# Mutating a helical minibinder against 8-oxo-dGTP diphosphatase

The target is a bacterial 8-oxo-dGTP diphosphatase, an enzyme that hydrolyzes an oxidized nucleotide before it can enter DNA.

Target sequence: MNIISVSAGIILNDRKEILLTERISTDKIFSGWEFPGGKLEKDENAEQALIRELKEELNVLVKVESYCLDAIHHYPNISVNLTAFYCRIVSGEPNLIVHNGLKWVKYNELLSYQLLPADIPIAKKIIEDFKNAKN

The starting binder, 72 residues long: GSAGLYAIIWYEILNSLLNQSKDPKQRKAILRAMVTYEKKFEKLAKAGDEYVKEYMAKDEGILRGVKEELAQ

Backbone model:
């Protein structure tokens, strides 16, 4: 089975809200929310890929703060390994370059959005992390 | 960069829905949507997307099965 390596950014603002971005198919039939990022390119590590992808897709420069998790999702014919990092914007404002929408979301509301299947475990881990930090 | 990845992801989500669907009308609608991605994959592959090229090479049997079911 072919595995595609993808990085994902859990972008926090000063209010501890997390950025979700919406992907929509070109025929506009299908949509889903995700933690923004993209595939790793040759000779990139996951952090490098994340920084590059967020500049390309949102026109923001981020600082990677910490590792969150690796989550693998098995589609019928491919698997996607998402490496997720907590990060913050150090320059720029998020811009809709490739995405259909964006929202700053409180951690306990993440699962009320129709997330792409591969992003669901990331949302669950964020909720767990936020609950543990409050204790 | 990410256009090919998301085209594959949307097609794989459709394939998951097809595997779960028993209603013939739903199955036919899903299959029609999957066939439209064939042309998108061809365009992306011609534009040089290596993930789409590799995916199409592996996915040949799935696309044939989709077309055969729709022809019935």
């Amino acid at each position: 089975m072919n595995i595609i390596s993808v990085s994902a950014g859990i972008i926090l603002n000063d209010r501890k809200e997390i950025l979700l971005t919406e992907r929509i198919s070109t025929d506009k039939i299908f949509s889903g929310w995700e933690f923004p990022g993209g595939k790793l390119e040759k000779d990139e590590n996951a952090e490098q890929a994340l920084i590059r992808e967020l500049k390309e897709e949102l026109n923001v420069l981020v600082k990677v703060e910490s590792y969150c998790l690796d989550a693998i999702h098995h589609y019928p014919n491919i698997s996607v390994n998402l490496t997720a990092f907590y990060c913050r914007i150090v320059s720029g404002e998020p811009n809709l370059i490739v995405h259909n929408g964006l929202k700053w979301v409180k951690y306990n509301e993440l699962l009320s959005y129709q997330l792409l299947p591969a992003d669901i475990p990331i949302a669950k881990k964020i909720i767990e992390d936020f609950k543990n930090a409050k204790n | 960069g990410s256009a090919g990845l998301y085209a594959i992801i949307w097609y794989e989500i459709l394939n998951s829905l097809l595997n779960q669907s028993k209603d013939p009308k739903q199955r036919k609608a899903i299959l029609r949507a999957m066939v439209t991605y064939e042309k998108k994959f061809e365009k992306l592959a011609k534009a040089g997307d290596e993930y789409v090229k590799e995916y199409m090479a592996k996915d040949e049997g799935i696309l044939r099965g989709v077309k055969e079911e729709l022809a019935q």

The site spans several strands and their neighboring loops. The target offers nonpolar surface at I4, at I29 and F30, and at Y75, P76 and I78, interspersed with the polar T26 and N77 and the basic R23 and K39. The binder lays helix 1 across this surface, flanked by helices 2 and 3.

All structures and binding outcomes here are computer predictions, not measurements. Each mutant is built on the best design so far, the incumbent, and compared with it.

## Y6N+D59N

Y6N+D59N is predicted to stabilize the complex and becomes the incumbent. On helix 1, Y6 lies against target R23 and hydrogen-bonds to target E34; the smaller asparagine keeps only the R23 contact. On helix 3, N59 settles against target N77, which the aspartate only grazes. Helix 2 also gains contacts with target S25, T26 and F30. Either mutation could be responsible.

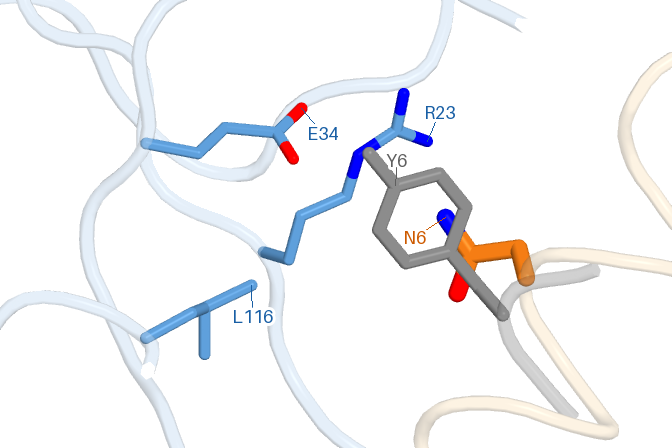
Y6N, with the old side chain in gray, the new one in orange, and target R23, E34 and L116 in blue. Only one of the repeated predictions is pictured each time, with dashes for its possible hydrogen bonds; the text counts only contacts that most of the models share.

## E12Q+A33L

Computed binding goes down sharply with E12Q+A33L, and the pair is dropped. In the incumbent, E12 on helix 1 lies along target Y75 through I78, hydrogen-bonding to both the backbone and side chain of N77, while A33 on helix 2 touches target F30. The mutant cannot be placed reliably on the target. An amide may replace the carboxylate poorly, or leucine may crowd the F30 loop.

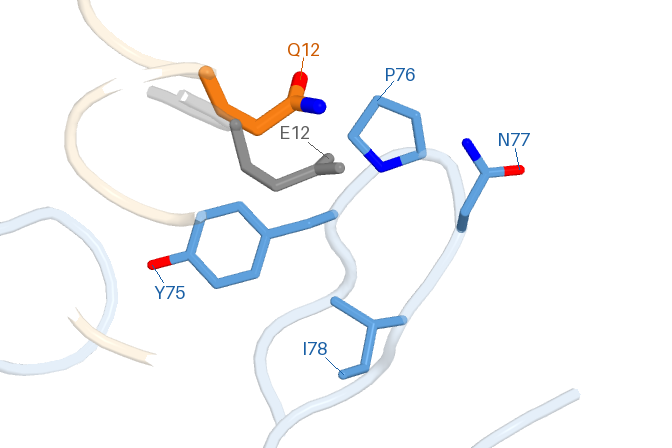
E12Q with target Y75, P76, N77 and I78.

## W10D

W10D is predicted to boost binding and is carried forward. The helix 1 tryptophan spreads over target R23, I24, S25, F30, S31 and L116. Aspartate covers much less, but still touches F30 and forms a salt bridge with R23. Binder I13 now reaches target F30, L14 reaches target I29, and N6 hydrogen-bonds to R23. The benefit could come from the charge pair or from removing a bulky ring.

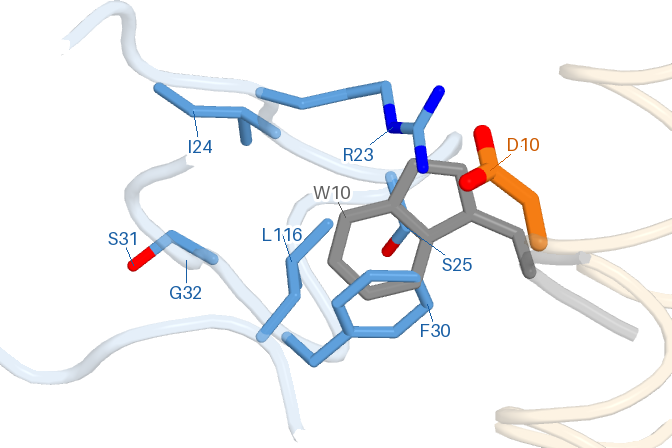
W10D among target residues including R23, S25, F30 and L116.

## K40R

K40R leaves computed binding essentially unchanged, so the incumbent keeps its lysine. Both long, basic side chains hydrogen-bond from helix 2 to target T26, and the guanidinium appears to add nothing.

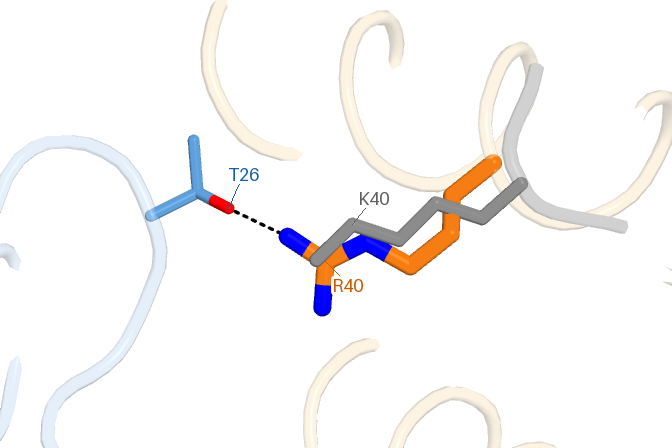
K40R beside target T26.

## I13V+Y37G

I13V+Y37G is predicted to diminish binding and is set aside. On helix 1, valine still meets target F30 and Y75, with one carbon fewer. On helix 2, glycine gives up the tyrosine's contact with target T26 and its hydrogen bond to that backbone. The bond from binder N6 to target R23 goes too. Thinner packing and a more flexible helix 2 are both plausible causes.

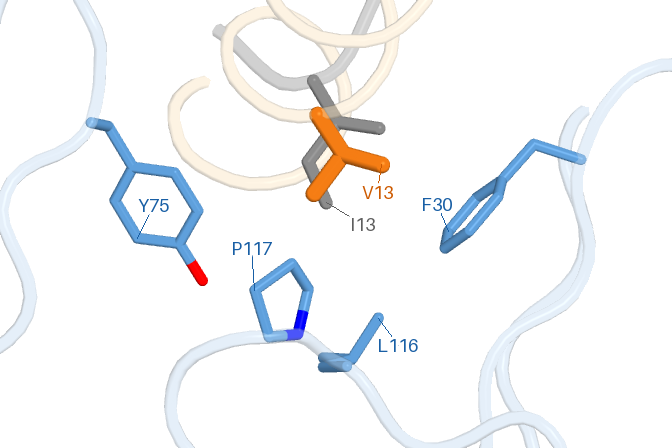
I13V with target F30, Y75, L116 and P117.

## N15L

With N15L, computed binding goes up, giving a new incumbent. The helix 1 asparagine only brushes target P76 and N77, whereas leucine rests against P76. A proline ring has no hydrogen-bonding groups to offer, so a nonpolar neighbor probably suits it better.

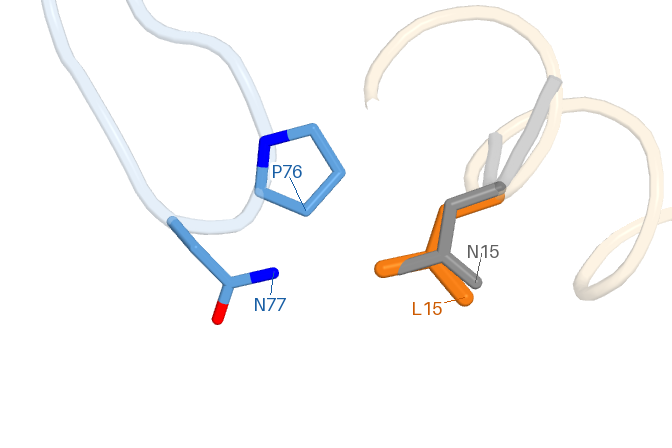
N15L next to target P76 and N77.

## L5I+I13V

L5I+I13V is predicted to destabilize the complex, and the incumbent stands. Both helix 1 positions keep their partners: target I4 and K39 for position 5, and target F30 and Y75 for position 13. The contacts therefore do not explain the loss.

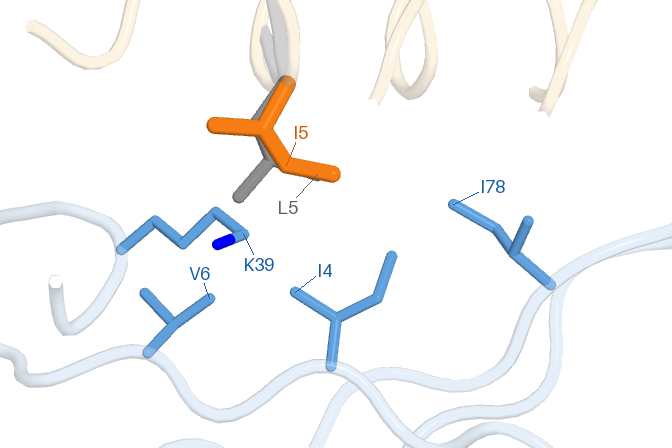
L5I with target I4, V6, K39 and I78.

## G1D

G1D makes little difference to predicted binding and is not kept. The binder's N-terminal backbone hydrogen-bonds to target E56, and in the mutant to target E41 as well. However, the new carboxylate sits near that of E56, and repulsion may cancel any gain.

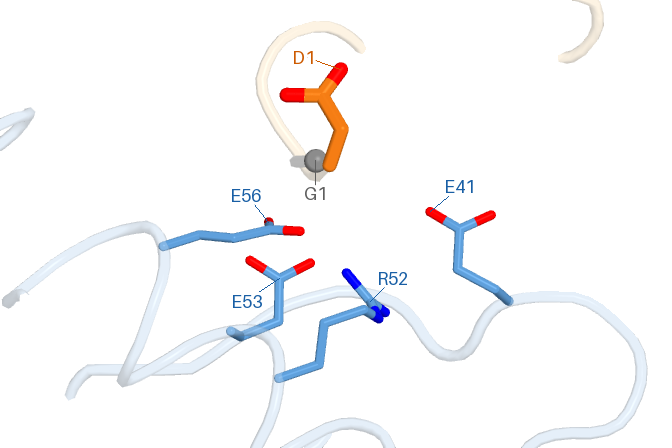
G1D near target E41, R52, E53 and E56.

## I13G+Y51M

Computed binding goes down for I13G+Y51M, so neither mutation is retained. On helix 3, methionine keeps the tyrosine's contacts with target I4 and K39. Glycine at 13 loses target F30 and scarcely reaches Y75, while binder L14 and L17 come away from the F30 loop. This points toward the glycine, which also tends to weaken helices, but its effect is not isolated.

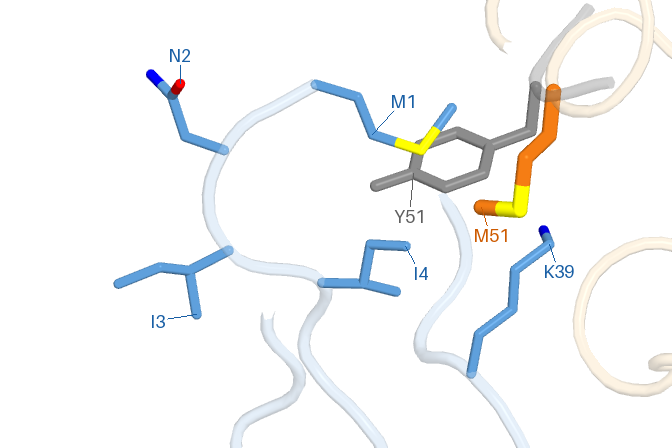
Y51M beside target M1 through I4 and K39.

## D10E

With D10E, the predicted stability of the complex holds level, and aspartate stays. Glutamate preserves the salt bridge to target R23 and the contact with target F30, so there seems to be room for an extra methylene but no reward for it.

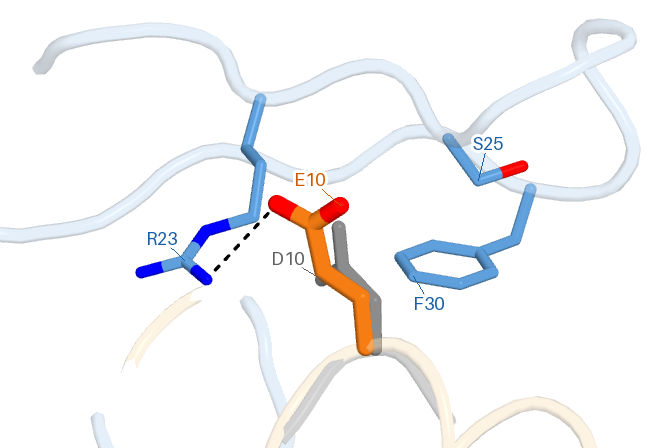
D10E with target R23, S25 and F30.

## D10W

The reversion D10W is predicted to diminish binding and is rejected. Tryptophan regains its broad footprint, but the salt bridge disappears, and binder N6, I13 and L14 lose target R23, F30 and I29, respectively. The large ring apparently makes its own contacts at its neighbors' expense.

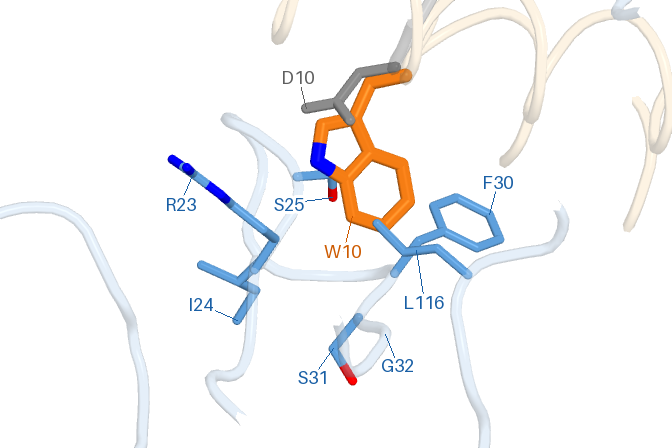
D10W among target residues including R23, I24, F30 and L116.

## L14V

L14V is predicted to destabilize the complex, so leucine remains. From helix 1, leucine spans target I29 and F30, while valine reaches only F30. Binder L17 also loses F30, and A33 shifts from target T26 to I29. Valine is probably too short to cover this hydrophobic patch.

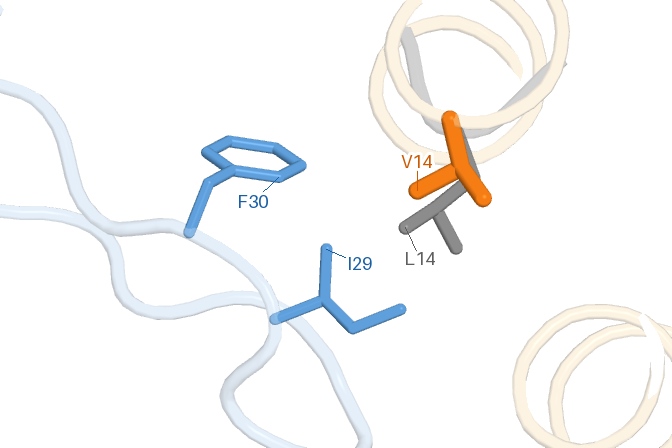
L14V against target I29 and F30.

## G1Q

Computed binding hardly moves with G1Q, and the incumbent is unchanged. Glutamine trades the backbone hydrogen bond to target E56 for contact with target E41. As with aspartate, the identity of this terminal residue seems to matter little.

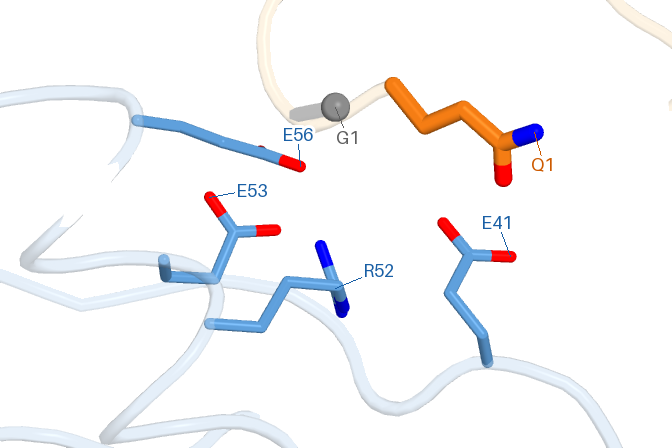
G1Q with target E41, R52, E53 and E56.

## L14Y

L14Y sends computed binding down and is discarded. Tyrosine keeps target I29 and F30 and adds a hydrogen bond to target S25. Yet, as with valine, binder L17 loses F30 and A33 loses target T26. Both a smaller and a larger residue disturb these neighbors, suggesting that leucine's shape is what fits.

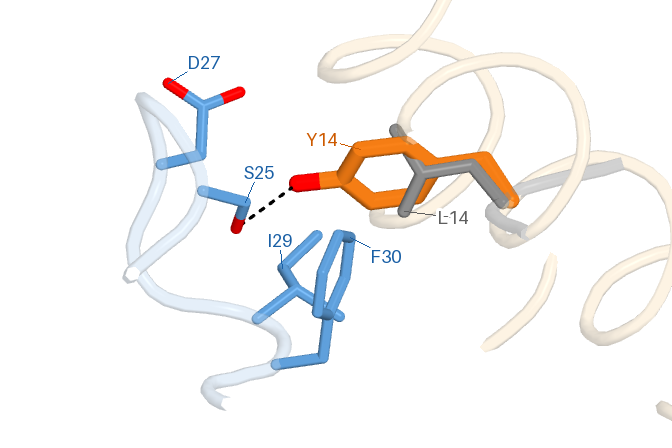
L14Y beside target S25, D27, I29 and F30.

## I13F

I13F is predicted to diminish binding, leaving isoleucine in place. Phenylalanine holds target F30 but exchanges target Y75 for P117. Along helix 1, S16 gains target P76, but N6 loses target R23 and I8 loses target I78. The ring may be too bulky to let the helix seat as before.

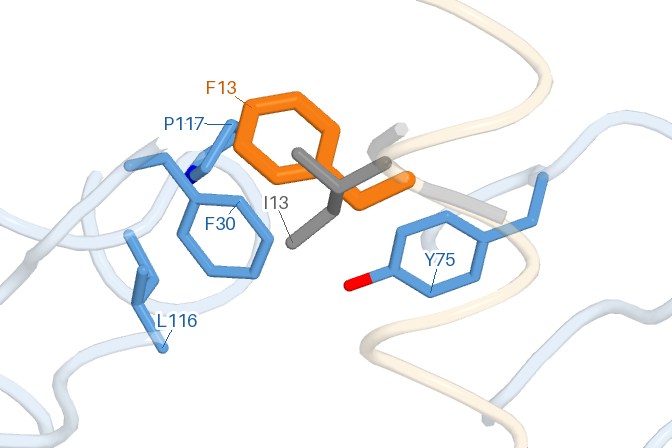
I13F among target F30, Y75, L116 and P117.

## D10M

D10M is predicted to leave binding about where it is, and is not adopted. Methionine lies against target R23, I24, S25 and F30 without a salt bridge. Binder I13 gains target P117 as L14 loses F30. The charge thus looks dispensable: packing may substitute for it, or the advantage of W10D may come mostly from removing the rigid indole.

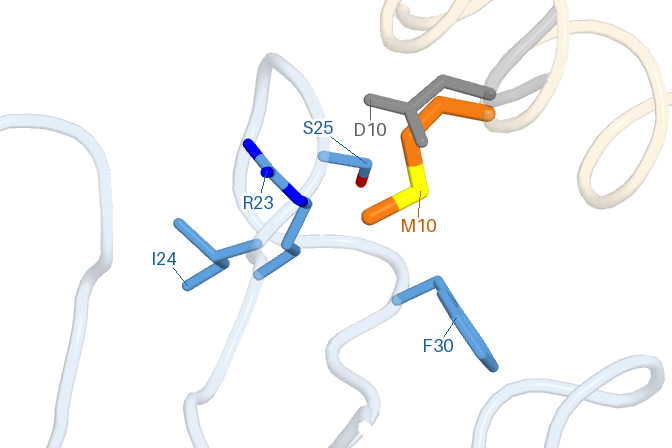
D10M with target R23, I24, S25 and F30.

## S16I+Y51L

S16I+Y51L is predicted to stabilize the complex and takes over as the incumbent. On helix 1, isoleucine sits against target P76, which serine only skims. On helix 3, leucine maintains the contacts with target I4 and K39. The gain comes even though binder L5, L15 and Y55 lose target K39, P76 and I78, respectively. Better nonpolar cover of the proline is a reasonable explanation, but Y51L may contribute as much.

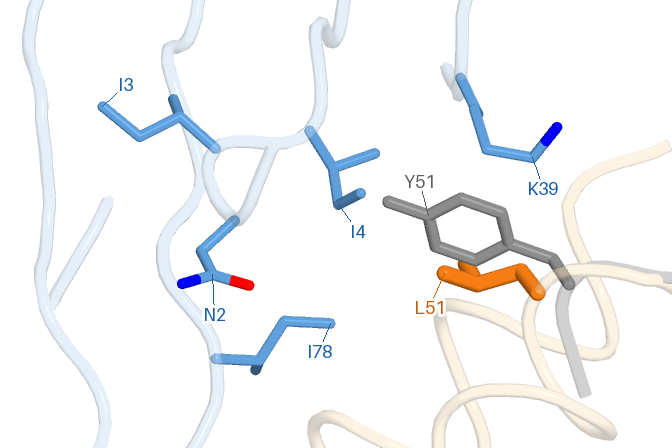
Y51L near target N2, I3, I4, K39 and I78.

## E12T

Computed binding goes down with E12T, so glutamate is retained. Threonine still touches target Y75 and P76 but loses I78 and the hydrogen bonds to N77, and binder I13 slips off Y75. Glutamate's reach and hydrogen bonding probably both matter. That fits E12Q+A33L, though it does not rule out a cost from A33L.

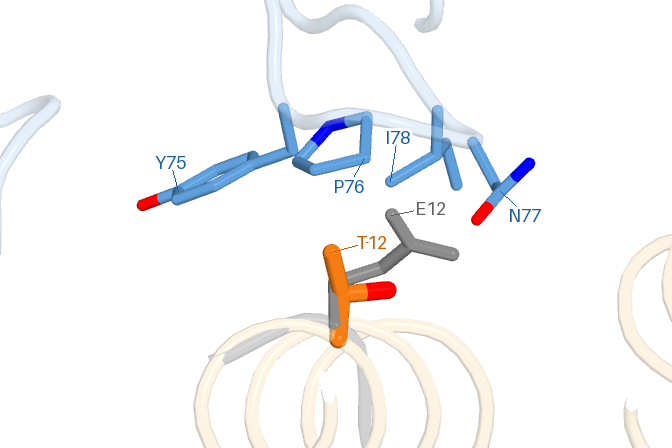
E12T alongside target Y75, P76, N77 and I78.

## Y6N+W10D+N15L+S16I+Y51L+D59N

The best design of the series carries these six mutations, which together are predicted to boost binding greatly over the start.

Final sequence: GSAGLNAIIDYEILLILLNQSKDPKQRKAILRAMVTYEKKFEKLAKAGDELVKEYMAKNEGILRGVKEELAQ

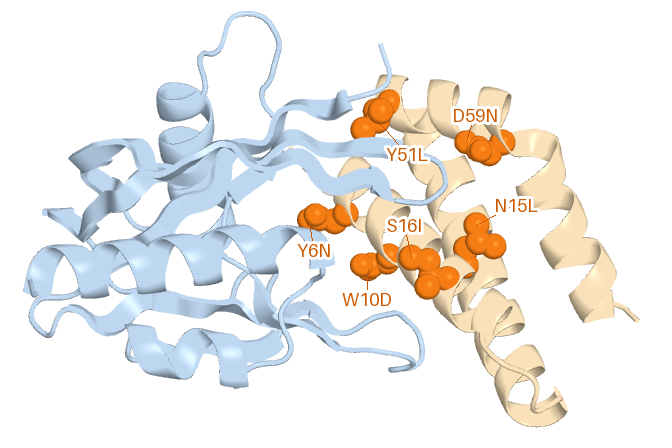
The final complex, with the target in pale blue, the binder in pale orange and the side chains that differ from the start as orange spheres.

## What this target wants from a binder

Helix 1 carries most of the interface. The predictions favor glutamate at binder position 12, hydrogen-bonded to target N77, followed by isoleucine at 13 between target F30 and Y75 and leucine at 14 across target I29 and F30. They also favor aliphatic side chains near target P76, with direct evidence for binder L15 and only paired evidence for I16. Position 10, facing target R23, accepts aspartate, glutamate or methionine about equally.

Around this core, the favored design places L5 and L51 against target I4, N6 against target R23, Y37 against target T26 and N59 against target N77, though none of these is tested alone. The mutations tried at binder positions 1 and 40 make little difference.

The predictions argue against aromatic bulk, namely tryptophan at 10, phenylalanine at 13 and tyrosine at 14, and against shortening 12 or 14. Pairs that shrink position 13 also fare poorly, and E12Q+A33L carries the largest predicted cost. Overall, they favor moderately sized side chains that let helix 1 meet the target's F30 loop and its Y75–I78 segment at once.